Nanobody mutations against a Variovorax lysozyme inhibitor

The target is a lysozyme inhibitor from Variovorax, possibly one domain of a longer protein: MQKAWLKALGPRETDRWLVRREGPAPEPQWVTVDGTRYLLHAFCKPHDCHDNNAIALYDQGSGGIYGLVQRDGRNKLVGAPPPALAPQLERLWREQWRQKN
The binder is a nanobody, and the starting design reads: EVQLVESGGGLVQAGGSLRLFCAASGFTVSNYAVAWLRQAPGKRREWVALIGTVGPLYYADSVKDRFTISRDNAKNTVSLQMNSLKPEDTAIYFCARVSENYKLLWGQGTQVTVSS

Predicted starting complex, target first:
Amino acid sequence: MQKAWLKALGPRETDRWLVRREGPAPEPQWVTVDGTRYLLHAFCKPHDCHDNNAIALYDQGSGGIYGLVQRDGRNKLVGAPPPALAPQLERLWREQWRQKN
Amino acid sequence: EVQLVESGGGLVQAGGSLRLFCAASGFTVSNYAVAWLRQAPGKRREWVALIGTVGPLYYADSVKDRFTISRDNAKNTVSLQMNSLKPEDTAIYFCARVSENYKLLWGQGTQVTVSS
């Protein structure tokens, strides 16, 4: 998983909380998105989780990762997900970091 | 009764700029992901830019650093600022609301033509 995550972030990412996945992290959960099962990982920047956090969808079958990273309050997709997947990634991100279902 | 109406297209010389607007009615744009797609003659429709509920999430590599998607919540509009236009940017540009079940609500499109 760690190699796939580094690939999804890209070679220019140097923020340690993103690269090392340091900080608070709940247990990974299974989720199904558009018929595909992923292992959902979540983590955040220590002491600054509200505006610096992430989710990652790990596909154990392909070994690939799609993610949504918030840095300083700004969101971006990582891992080159299809753009049509963005609403589901945003939903999973909001459930994890902003509000309960 | 939900609708999207694109505007702001036209003819522009290469290197020029245009700003496209997408006016929404029947729903609040800040509650949805909204995209710009484009279709050039003889080509498939392609994703250009996407703004999510918090902010911009995606730009195609061919437009990155030249195009900016933004949202005006007070006017219930999404816009696309297009700078440094090239002839290959010539296309019909569509605004679309993107839902979680991959259904797209489309506007009618606005023509952008970039001449040499």

Residue numbers count straight along each chain as shown, not by an antibody numbering scheme. Every structure here is modelled, and every verdict on binding is a computed judgment of how good the predicted interface looks; nothing has been measured.

In the starting model, the nanobody covers a helical stretch of the target rich in proline and alanine, with strand residues and charged side chains around it. The binder's framework residue Trp47 and CDR2 residue Tyr58 rest on the target's Pro83, and Leu50 sits against Ala86. Also in CDR2, Thr53 hydrogen-bonds to the target's Glu90, Val54 lies against Asn75 and Trp93, and Leu57 meets Asn75, Leu77 and Glu90. From CDR3, Val98 touches Pro87, Glu100 forms a salt bridge with Arg91, and Tyr102 reaches Asp34, Ala84 and Leu85.

Each design below is made from the incumbent, the best design so far, and is compared with it. Try to answer each question before reading the result.

1. Is Leu57Arg + Tyr58Met, a pair of neighboring mutations in CDR2, harmful or helpful to the complex with the target?
Result: Harmful, by prediction, and the starting design stays the incumbent. In it, the binder's Leu57 packs against the target's Asn75, Leu77 and Glu90, while Tyr58 lies on Pro83. The model does not place the new side chains reliably, so their contacts are unknown. One likely reason is that the pair gives up an oily side chain and an aromatic one together, though their shares cannot be separated.

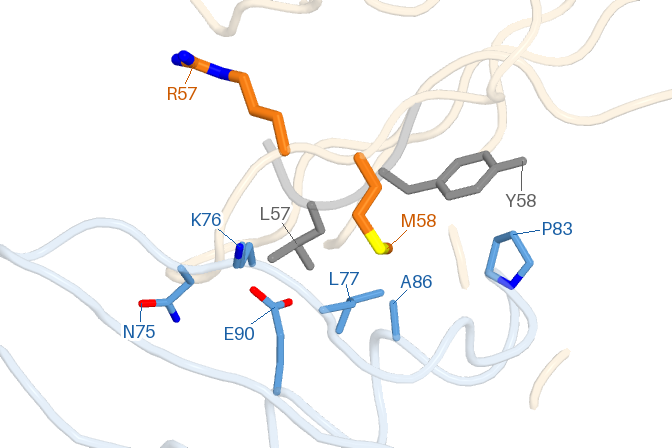
Leu57Arg and Tyr58Met, with the old side chains in gray, the new ones in orange and the target's Asn75, Lys76, Leu77, Pro83, Ala86 and Glu90 in blue. The close-ups each come from a single predicted structure, whose polar contacts are dashed; the text counts only contacts that most of the models share.

2. Does Pro56Gly, a single mutation in CDR2, reduce the binder's affinity for the target?
Result: Yes, predicted affinity drops by a large margin, and the incumbent is unchanged. Pro56 only grazes the target's Asn75, so lost contact explains little. Glycine has no side chain and is far more flexible than proline, so a looser loop may be part of the cost. The variant's own pose is too uncertain to check this.

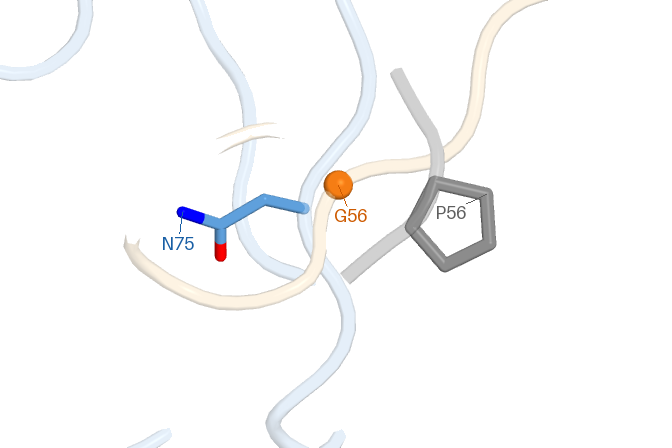
Pro56Gly beside the target's Asn75.

3. Will the target be bound less tightly after Pro56Phe + Leu57Ile + Tyr102Trp, two mutations in CDR2 and one in CDR3?
Result: Yes, less tightly, according to the model, and the incumbent holds. Before the change, Pro56 brushes the target's Asn75, Leu57 packs on Asn75, Leu77 and Glu90, and Tyr102 covers Asp34, Ala84 and Leu85. Where the replacements settle is unclear. Phenylalanine and tryptophan are both larger than what they replace, so crowding is possible, but the triple change hides which mutation matters.

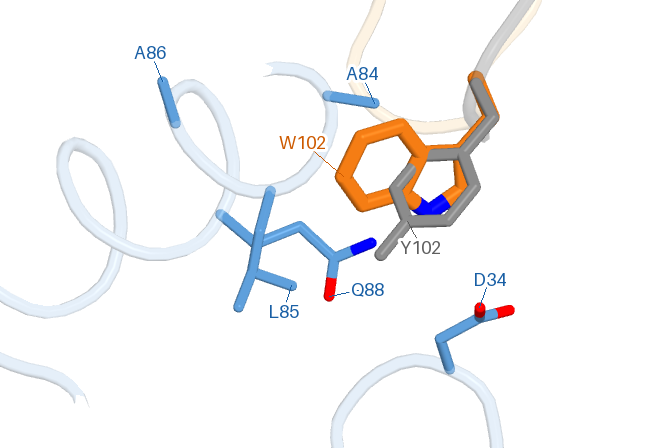
Tyr102Trp beside the target's Asp34, Leu85, Ala84, Ala86 and Gln88.

4. Hypothetically, would Tyr58Met + Val98Trp + Ser99Ile, one mutation in CDR2 and two in CDR3, make this binder worse at binding the target or better?
Result: Much worse, by prediction, so the incumbent stays. Its Tyr58 lies on the target's Pro83, Val98 packs on Pro87, and Ser99 lightly meets Pro87 as well. The new arrangement cannot be read with confidence. Tryptophan and isoleucine add considerable bulk next to a single proline, which may be more than the space allows, but no one mutation can be blamed.

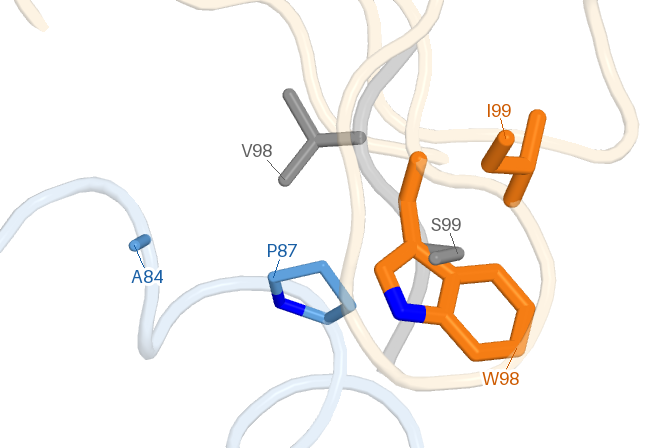
Val98Trp and Ser99Ile near the target's Ala84 and Pro87.

5. Is Leu50Met + Leu57Arg + Ser99Gly, two mutations in CDR2 and one in CDR3, harmful or helpful to the complex with the target?
Result: Harmful, the model suggests, and the incumbent is kept. There, Leu50 packs on the target's Ala86, Leu57 on Asn75, Leu77 and Glu90, and Ser99 makes slight contact with Pro87. No trustworthy placement emerges for the new residues. Arginine puts a charge where an oily side chain had been, a plausible cost, but the other two mutations may contribute.

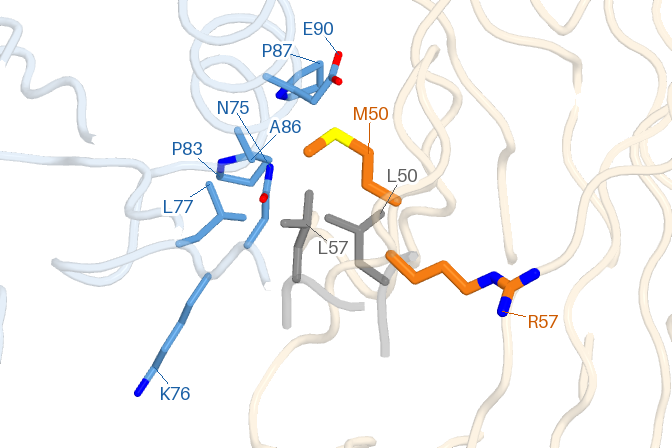
Leu50Met and Leu57Arg, with the target's Asn75, Lys76, Leu77, Pro83, Ala86, Pro87 and Glu90.

6. Does Asn101Gly + Tyr102Met, a pair of mutations in CDR3, reduce the binder's affinity for the target?
Result: No, affinity is predicted to increase, and this design becomes the incumbent, carrying both mutations forward. Asn101 had no lasting contact with the target; Gly101 lightly meets Asp34 and Gln88. Tyr102 had packed on Asp34, Ala84 and Leu85, whereas Met102 keeps only Ala84. With contact at position 102 reduced, the listed contacts do not explain the gain, and the two mutations were not tested apart.

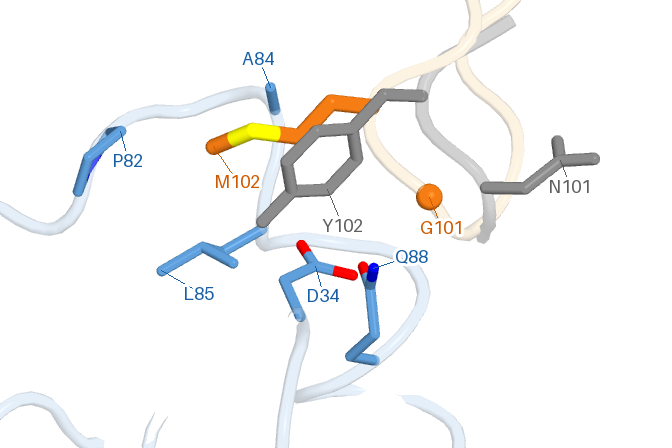
Asn101Gly and Tyr102Met near the target's Asp34, Pro82, Ala84, Leu85 and Gln88.

7. Will the target be bound less tightly after Pro56Thr + Tyr58Phe + Met102Lys, two mutations in CDR2 and one in CDR3?
Result: No, more tightly, by prediction, and all three mutations join the incumbent. Thr56 now packs on the target's Asn75, Lys76, Leu77 and Glu90 and hydrogen-bonds to Glu90, where Pro56 had only skimmed Asn75. Phe58 stays on Pro83, and Lys102 stays on Ala84. Nearby, Val54 gains packing and a backbone hydrogen bond to Glu90, and Leu50 adds Pro83, while Leu57 gives up its packing on Asn75, Leu77 and Glu90. The new contacts at position 56 probably help, but the trio is judged as a whole.

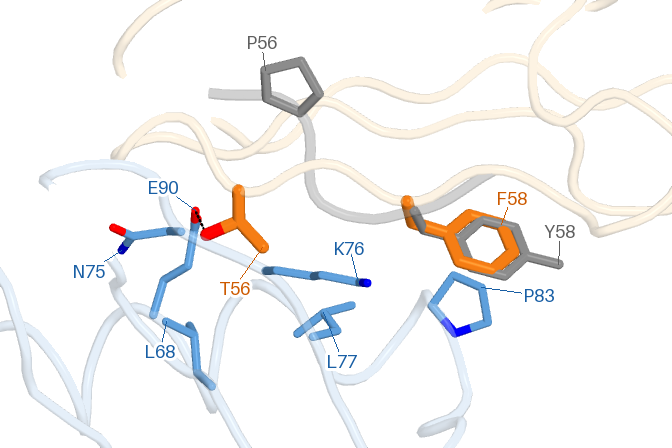
Pro56Thr and Tyr58Phe, with the target's Leu68, Asn75, Lys76, Leu77, Pro83 and Glu90.

8. Hypothetically, would Gly52Val + Gly101Arg, one mutation in CDR2 and one in CDR3, make this binder worse at binding the target or better?
Result: Far worse, in the model's estimate, so the incumbent remains. Gly52 had barely met the target's Glu90; Val52 packs on Ala86, Pro87 and Glu90. Arg101 makes no stable contact, in place of Gly101's light touches on Asp34 and Gln88. The whole binding pose shifts: Trp47 leaves Ala84, Leu50 trades Ala86 for Pro87, and Thr53 loses its hydrogen bond to Arg94. The added size may force this shift, though the pair does not show which mutation is responsible.

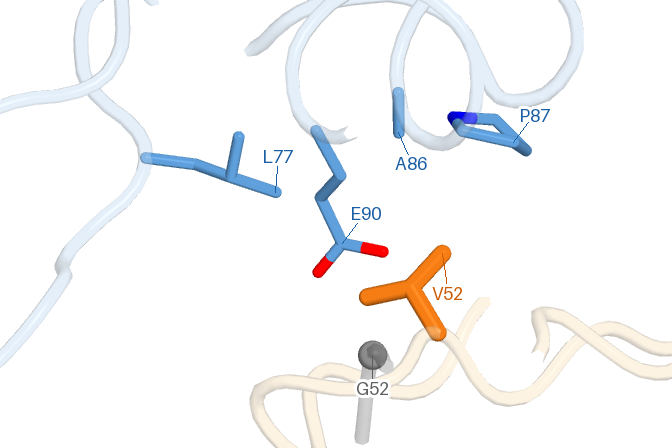
Gly52Val beside the target's Leu77, Ala86, Pro87 and Glu90.

9. Is Leu50Tyr + Phe58Glu + Ser99Tyr, two mutations in CDR2 and one in CDR3, harmful or helpful to the complex with the target?
Result: Strongly harmful, by prediction, and nothing is carried forward. In the incumbent, Leu50 packs on the target's Pro83 and Ala86, Phe58 covers Pro83, and Ser99 sits at the edge of Pro87. The replacements have no dependable position. Glutamate swaps an aromatic surface for a negative charge beside a proline, a likely penalty, but the two added tyrosines could matter too.

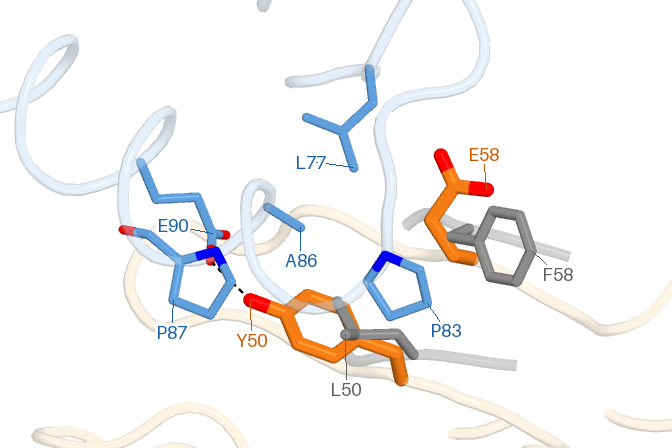
Leu50Tyr and Phe58Glu near the target's Leu77, Pro83, Ala86, Pro87 and Glu90.

10. Does Ser99Asn, a single mutation in CDR3, reduce the binder's affinity for the target?
Result: No, predicted affinity seems steady, and with no gain the incumbent keeps Ser99. Asn99 makes the same faint contact with the target's Pro87 that Ser99 did. Elsewhere, Thr56 picks up packing on Leu68. Both side chains are small and polar and sit at the margin of the interface, which fits the flat outcome.

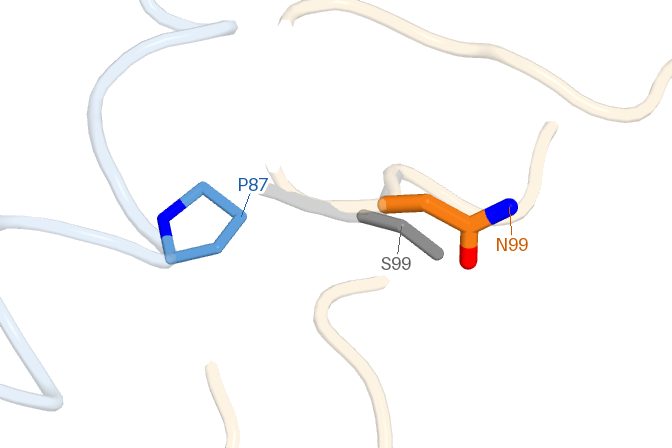
Ser99Asn beside the target's Pro87.

11. Will the target be bound less tightly after Val54Arg, a single mutation in CDR2?
Result: Yes, much less tightly, the model predicts, and the incumbent stands. Val54 packs on the target's Glu90, Trp93 and Arg94, and its backbone hydrogen-bonds to Glu90. The position of Arg54 is not resolved with confidence. A long, positively charged side chain replaces a compact oily one close to the target's own Arg94, so crowding or like-charge repulsion may be at work, despite Glu90 nearby.

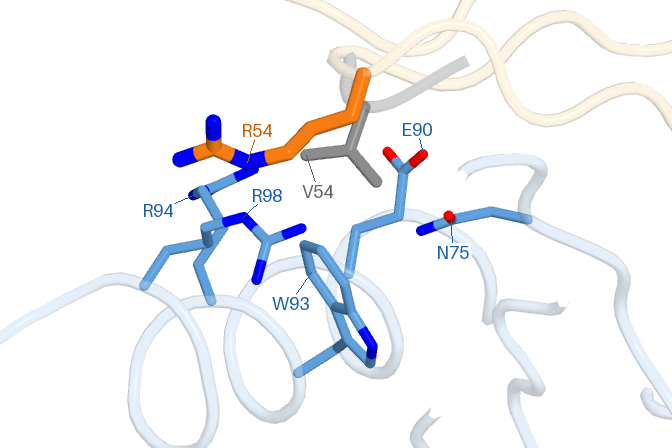
Val54Arg near the target's Asn75, Glu90, Trp93, Arg94 and Arg98.

12. Hypothetically, would Leu50Trp, a single mutation in CDR2, make this binder worse at binding the target or better?
Result: Far worse, by prediction, and Leu50 stays in the incumbent. That leucine packs on the target's Pro83 and Ala86. Tryptophan is also oily, so loss of greasy character is an unlikely cause; its much greater size is the simpler suspect. The modelled pose is too unsure to show what it displaces.

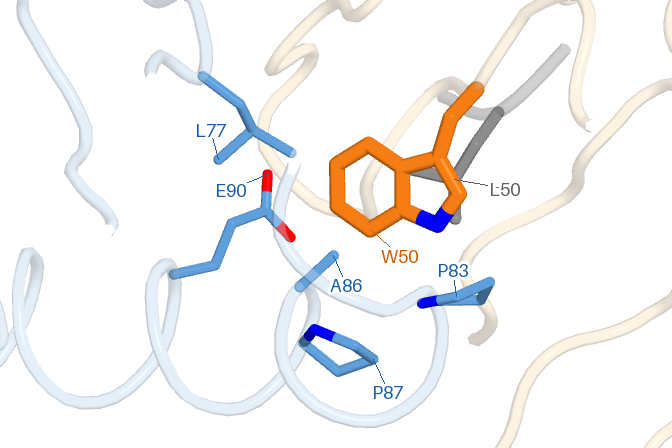
Leu50Trp beside the target's Leu77, Pro83, Ala86, Pro87 and Glu90.

13. Is Leu50Gln, a single mutation in CDR2, harmful or helpful to the complex with the target?
Result: Harmful, the model indicates, so the incumbent is again unchanged. Gln50 still packs on the target's Pro83, and its side chain gains a hydrogen bond to that residue's backbone, but the packing Leu50 had on Ala86 is gone. Glutamine is polar where leucine is oily, and the new hydrogen bond apparently does not repay the loss.

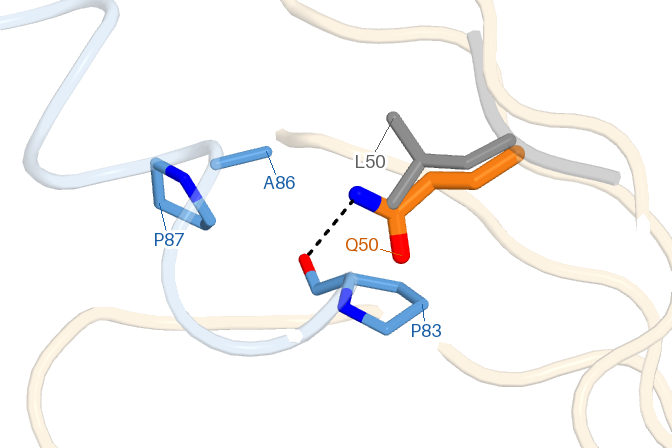
Leu50Gln beside the target's Pro83, Ala86 and Pro87.

14. Does Thr56Val, a single mutation in CDR2, reduce the binder's affinity for the target?
Result: No, predicted affinity increases, and Val56 enters the incumbent. Thr56 had packed on the target's Asn75, Lys76, Leu77 and Glu90 and hydrogen-bonded to Glu90. Val56 gives up that hydrogen bond and Lys76 but adds Leu68 while keeping the rest. Val54 also gains a backbone hydrogen bond to Asn75, and Lys102 lets go of Ala84. Valine is similar in size to threonine but oilier, which probably suits the two leucines here.

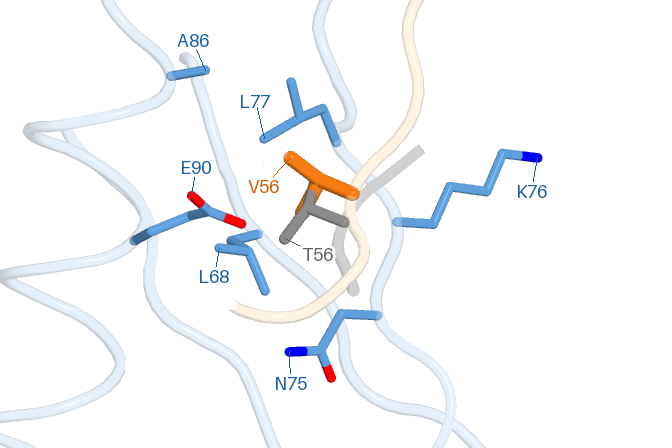
Thr56Val near the target's Leu68, Asn75, Lys76, Leu77, Ala86 and Glu90.

15. Will the target be bound less tightly after Thr53Ser + Phe58Tyr, a pair of mutations in CDR2?
Result: No, more tightly, by prediction, and both mutations pass into the incumbent, returning position 58 to its starting tyrosine. Ser53 keeps every hydrogen bond Thr53 made: through its backbone to the target's Glu90, and through its side chain to Glu90 and Arg94. Tyr58 rests on Pro83 just as Phe58 did. The contacts therefore do not account for the gain, and neither mutation can claim it alone.

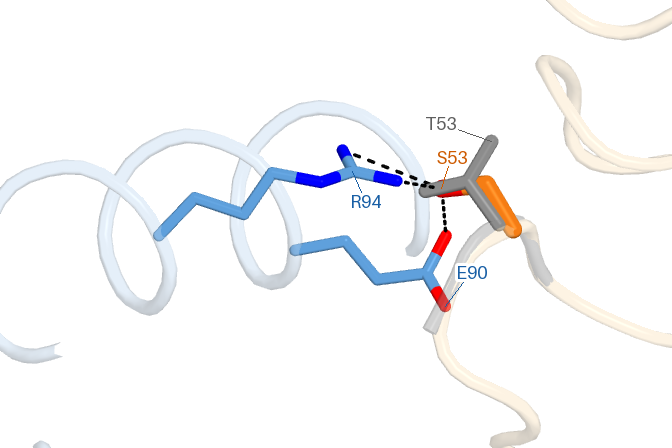
Thr53Ser beside the target's Glu90 and Arg94.

16. Hypothetically, would Gly52Asp + Tyr58Asn + Ser99Thr, two mutations in CDR2 and one in CDR3, make this binder worse at binding the target or better?
Result: Far worse, in the computed ranking, and the incumbent holds. Its Gly52 lies close to the target's Glu90, Tyr58 covers Pro83, and Ser99 grazes Pro87. The model gives no reliable view of the new side chains. Aspartate would bring a negative charge near the negative Glu90, and asparagine lacks tyrosine's aromatic ring; either could hurt, and the design does not separate them.

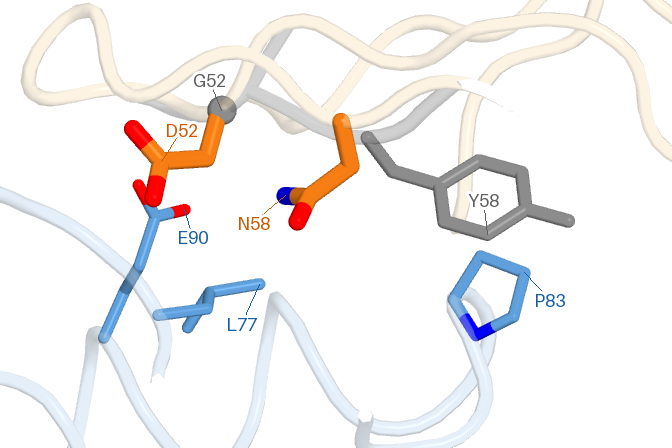
Gly52Asp and Tyr58Asn near the target's Leu77, Pro83 and Glu90.

17. Is Tyr58Arg, a single mutation in CDR2, harmful or helpful to the complex with the target?
Result: Very harmful, by prediction, so Tyr58 is retained. Arg58 still packs on the target's Pro83, and its side chain adds a hydrogen bond to the backbone of Pro81. Yet Trp47 loses Ala84, and Glu100 loses its packing on Pro87 and Gln88. Exchanging an aromatic ring for a charged, flexible chain seems a poor bargain on this proline surface.

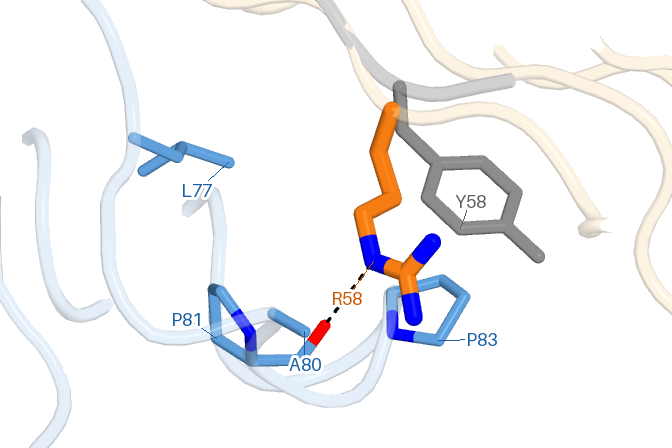
Tyr58Arg beside the target's Leu77, Ala80, Pro81 and Pro83.

18. Does Gly52Leu + Leu57Ile, a pair of mutations in CDR2, reduce the binder's affinity for the target?
Result: Yes, predicted affinity falls sharply, and the incumbent is not replaced. Leu52 packs on the target's Ala86, Pro87 and Glu90, where Gly52 had hardly met Glu90. Ile57 loses the slight contact Leu57 had with Leu77. Meanwhile Leu50 moves off Pro83 and Ala86 onto Pro87, and Ser53 loses a hydrogen bond to Glu90. The bulk of Leu52 may push its neighbors aside, though Leu57Ile could share the blame.

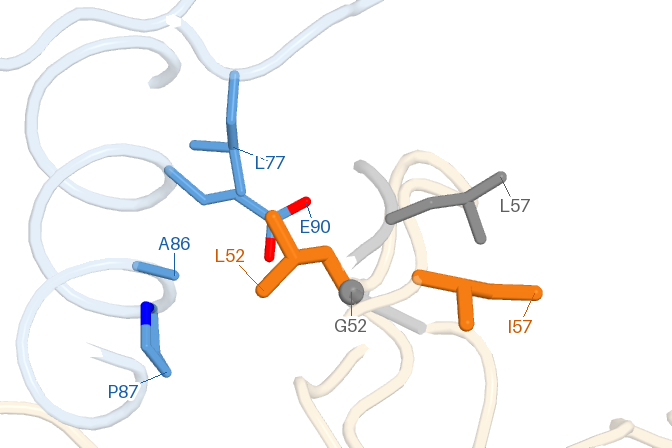
Gly52Leu and Leu57Ile near the target's Leu77, Ala86, Pro87 and Glu90.

The best design overall is the incumbent set in design 15, predicted to bind far better than the start. It differs from the start by Thr53Ser, Pro56Val, Asn101Gly and Tyr102Lys: EVQLVESGGGLVQAGGSLRLFCAASGFTVSNYAVAWLRQAPGKRREWVALIGSVGVLYYADSVKDRFTISRDNAKNTVSLQMNSLKPEDTAIYFCARVSEGKKLLWGQGTQVTVSS

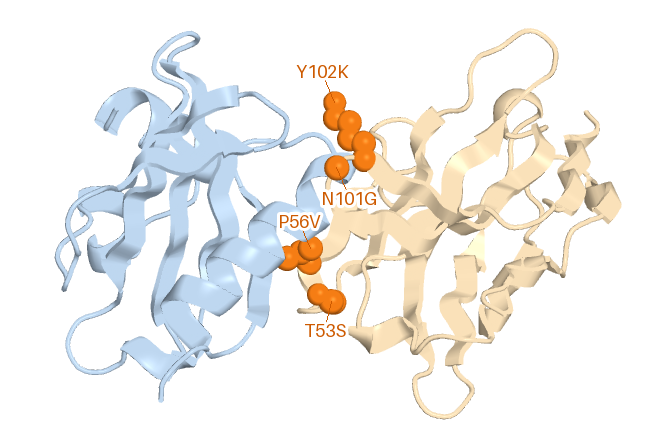
The whole final complex, with the target in pale blue, the binder in pale orange and the side chains that differ from the start as orange spheres.

What this target wants from a binder

The predictions favor a compact, oily CDR2 over the target's proline and alanine surface. Position 50 is best left as leucine, resting on Pro83 and Ala86: tryptophan and glutamine each lose when tested alone. Position 58 favors an aromatic residue on Pro83; arginine fails alone, and methionine, glutamate and asparagine appear only in losing combinations. Position 56 favors a mid-sized side chain among Leu68, Asn75, Leu77 and Glu90, with valine ahead of threonine in a direct test and glycine poor.

Position 54 favors valine, with arginine strongly disfavored. Position 53 wants a small hydroxyl residue that can hydrogen-bond to Glu90 and Arg94; serine arrived alongside another mutation, so its edge over threonine is unproven. Position 52 is best kept as glycine, since valine, leucine and aspartate all appear in heavily losing designs, even where they add contact. No replacement for Leu57 has helped, but none was tested alone.

In CDR3, Gly101 and Lys102 belong to improved designs without being isolated. In the final model Lys102 lies against Asp34, a sensible pairing of opposite charges. Position 99 tolerates asparagine but offers little to gain. Val98 on Pro87 and the salt bridge from Glu100 to Arg91 look worth keeping, as does Trp47 on Pro83 and Ala84, though Glu100 and Trp47 were never mutated and Val98 changed only in a losing combination.

The broader lesson is that more contact is not always better: the predictions disfavor bulk at position 52, and charge in place of the oily or aromatic side chains at positions 54 and 58.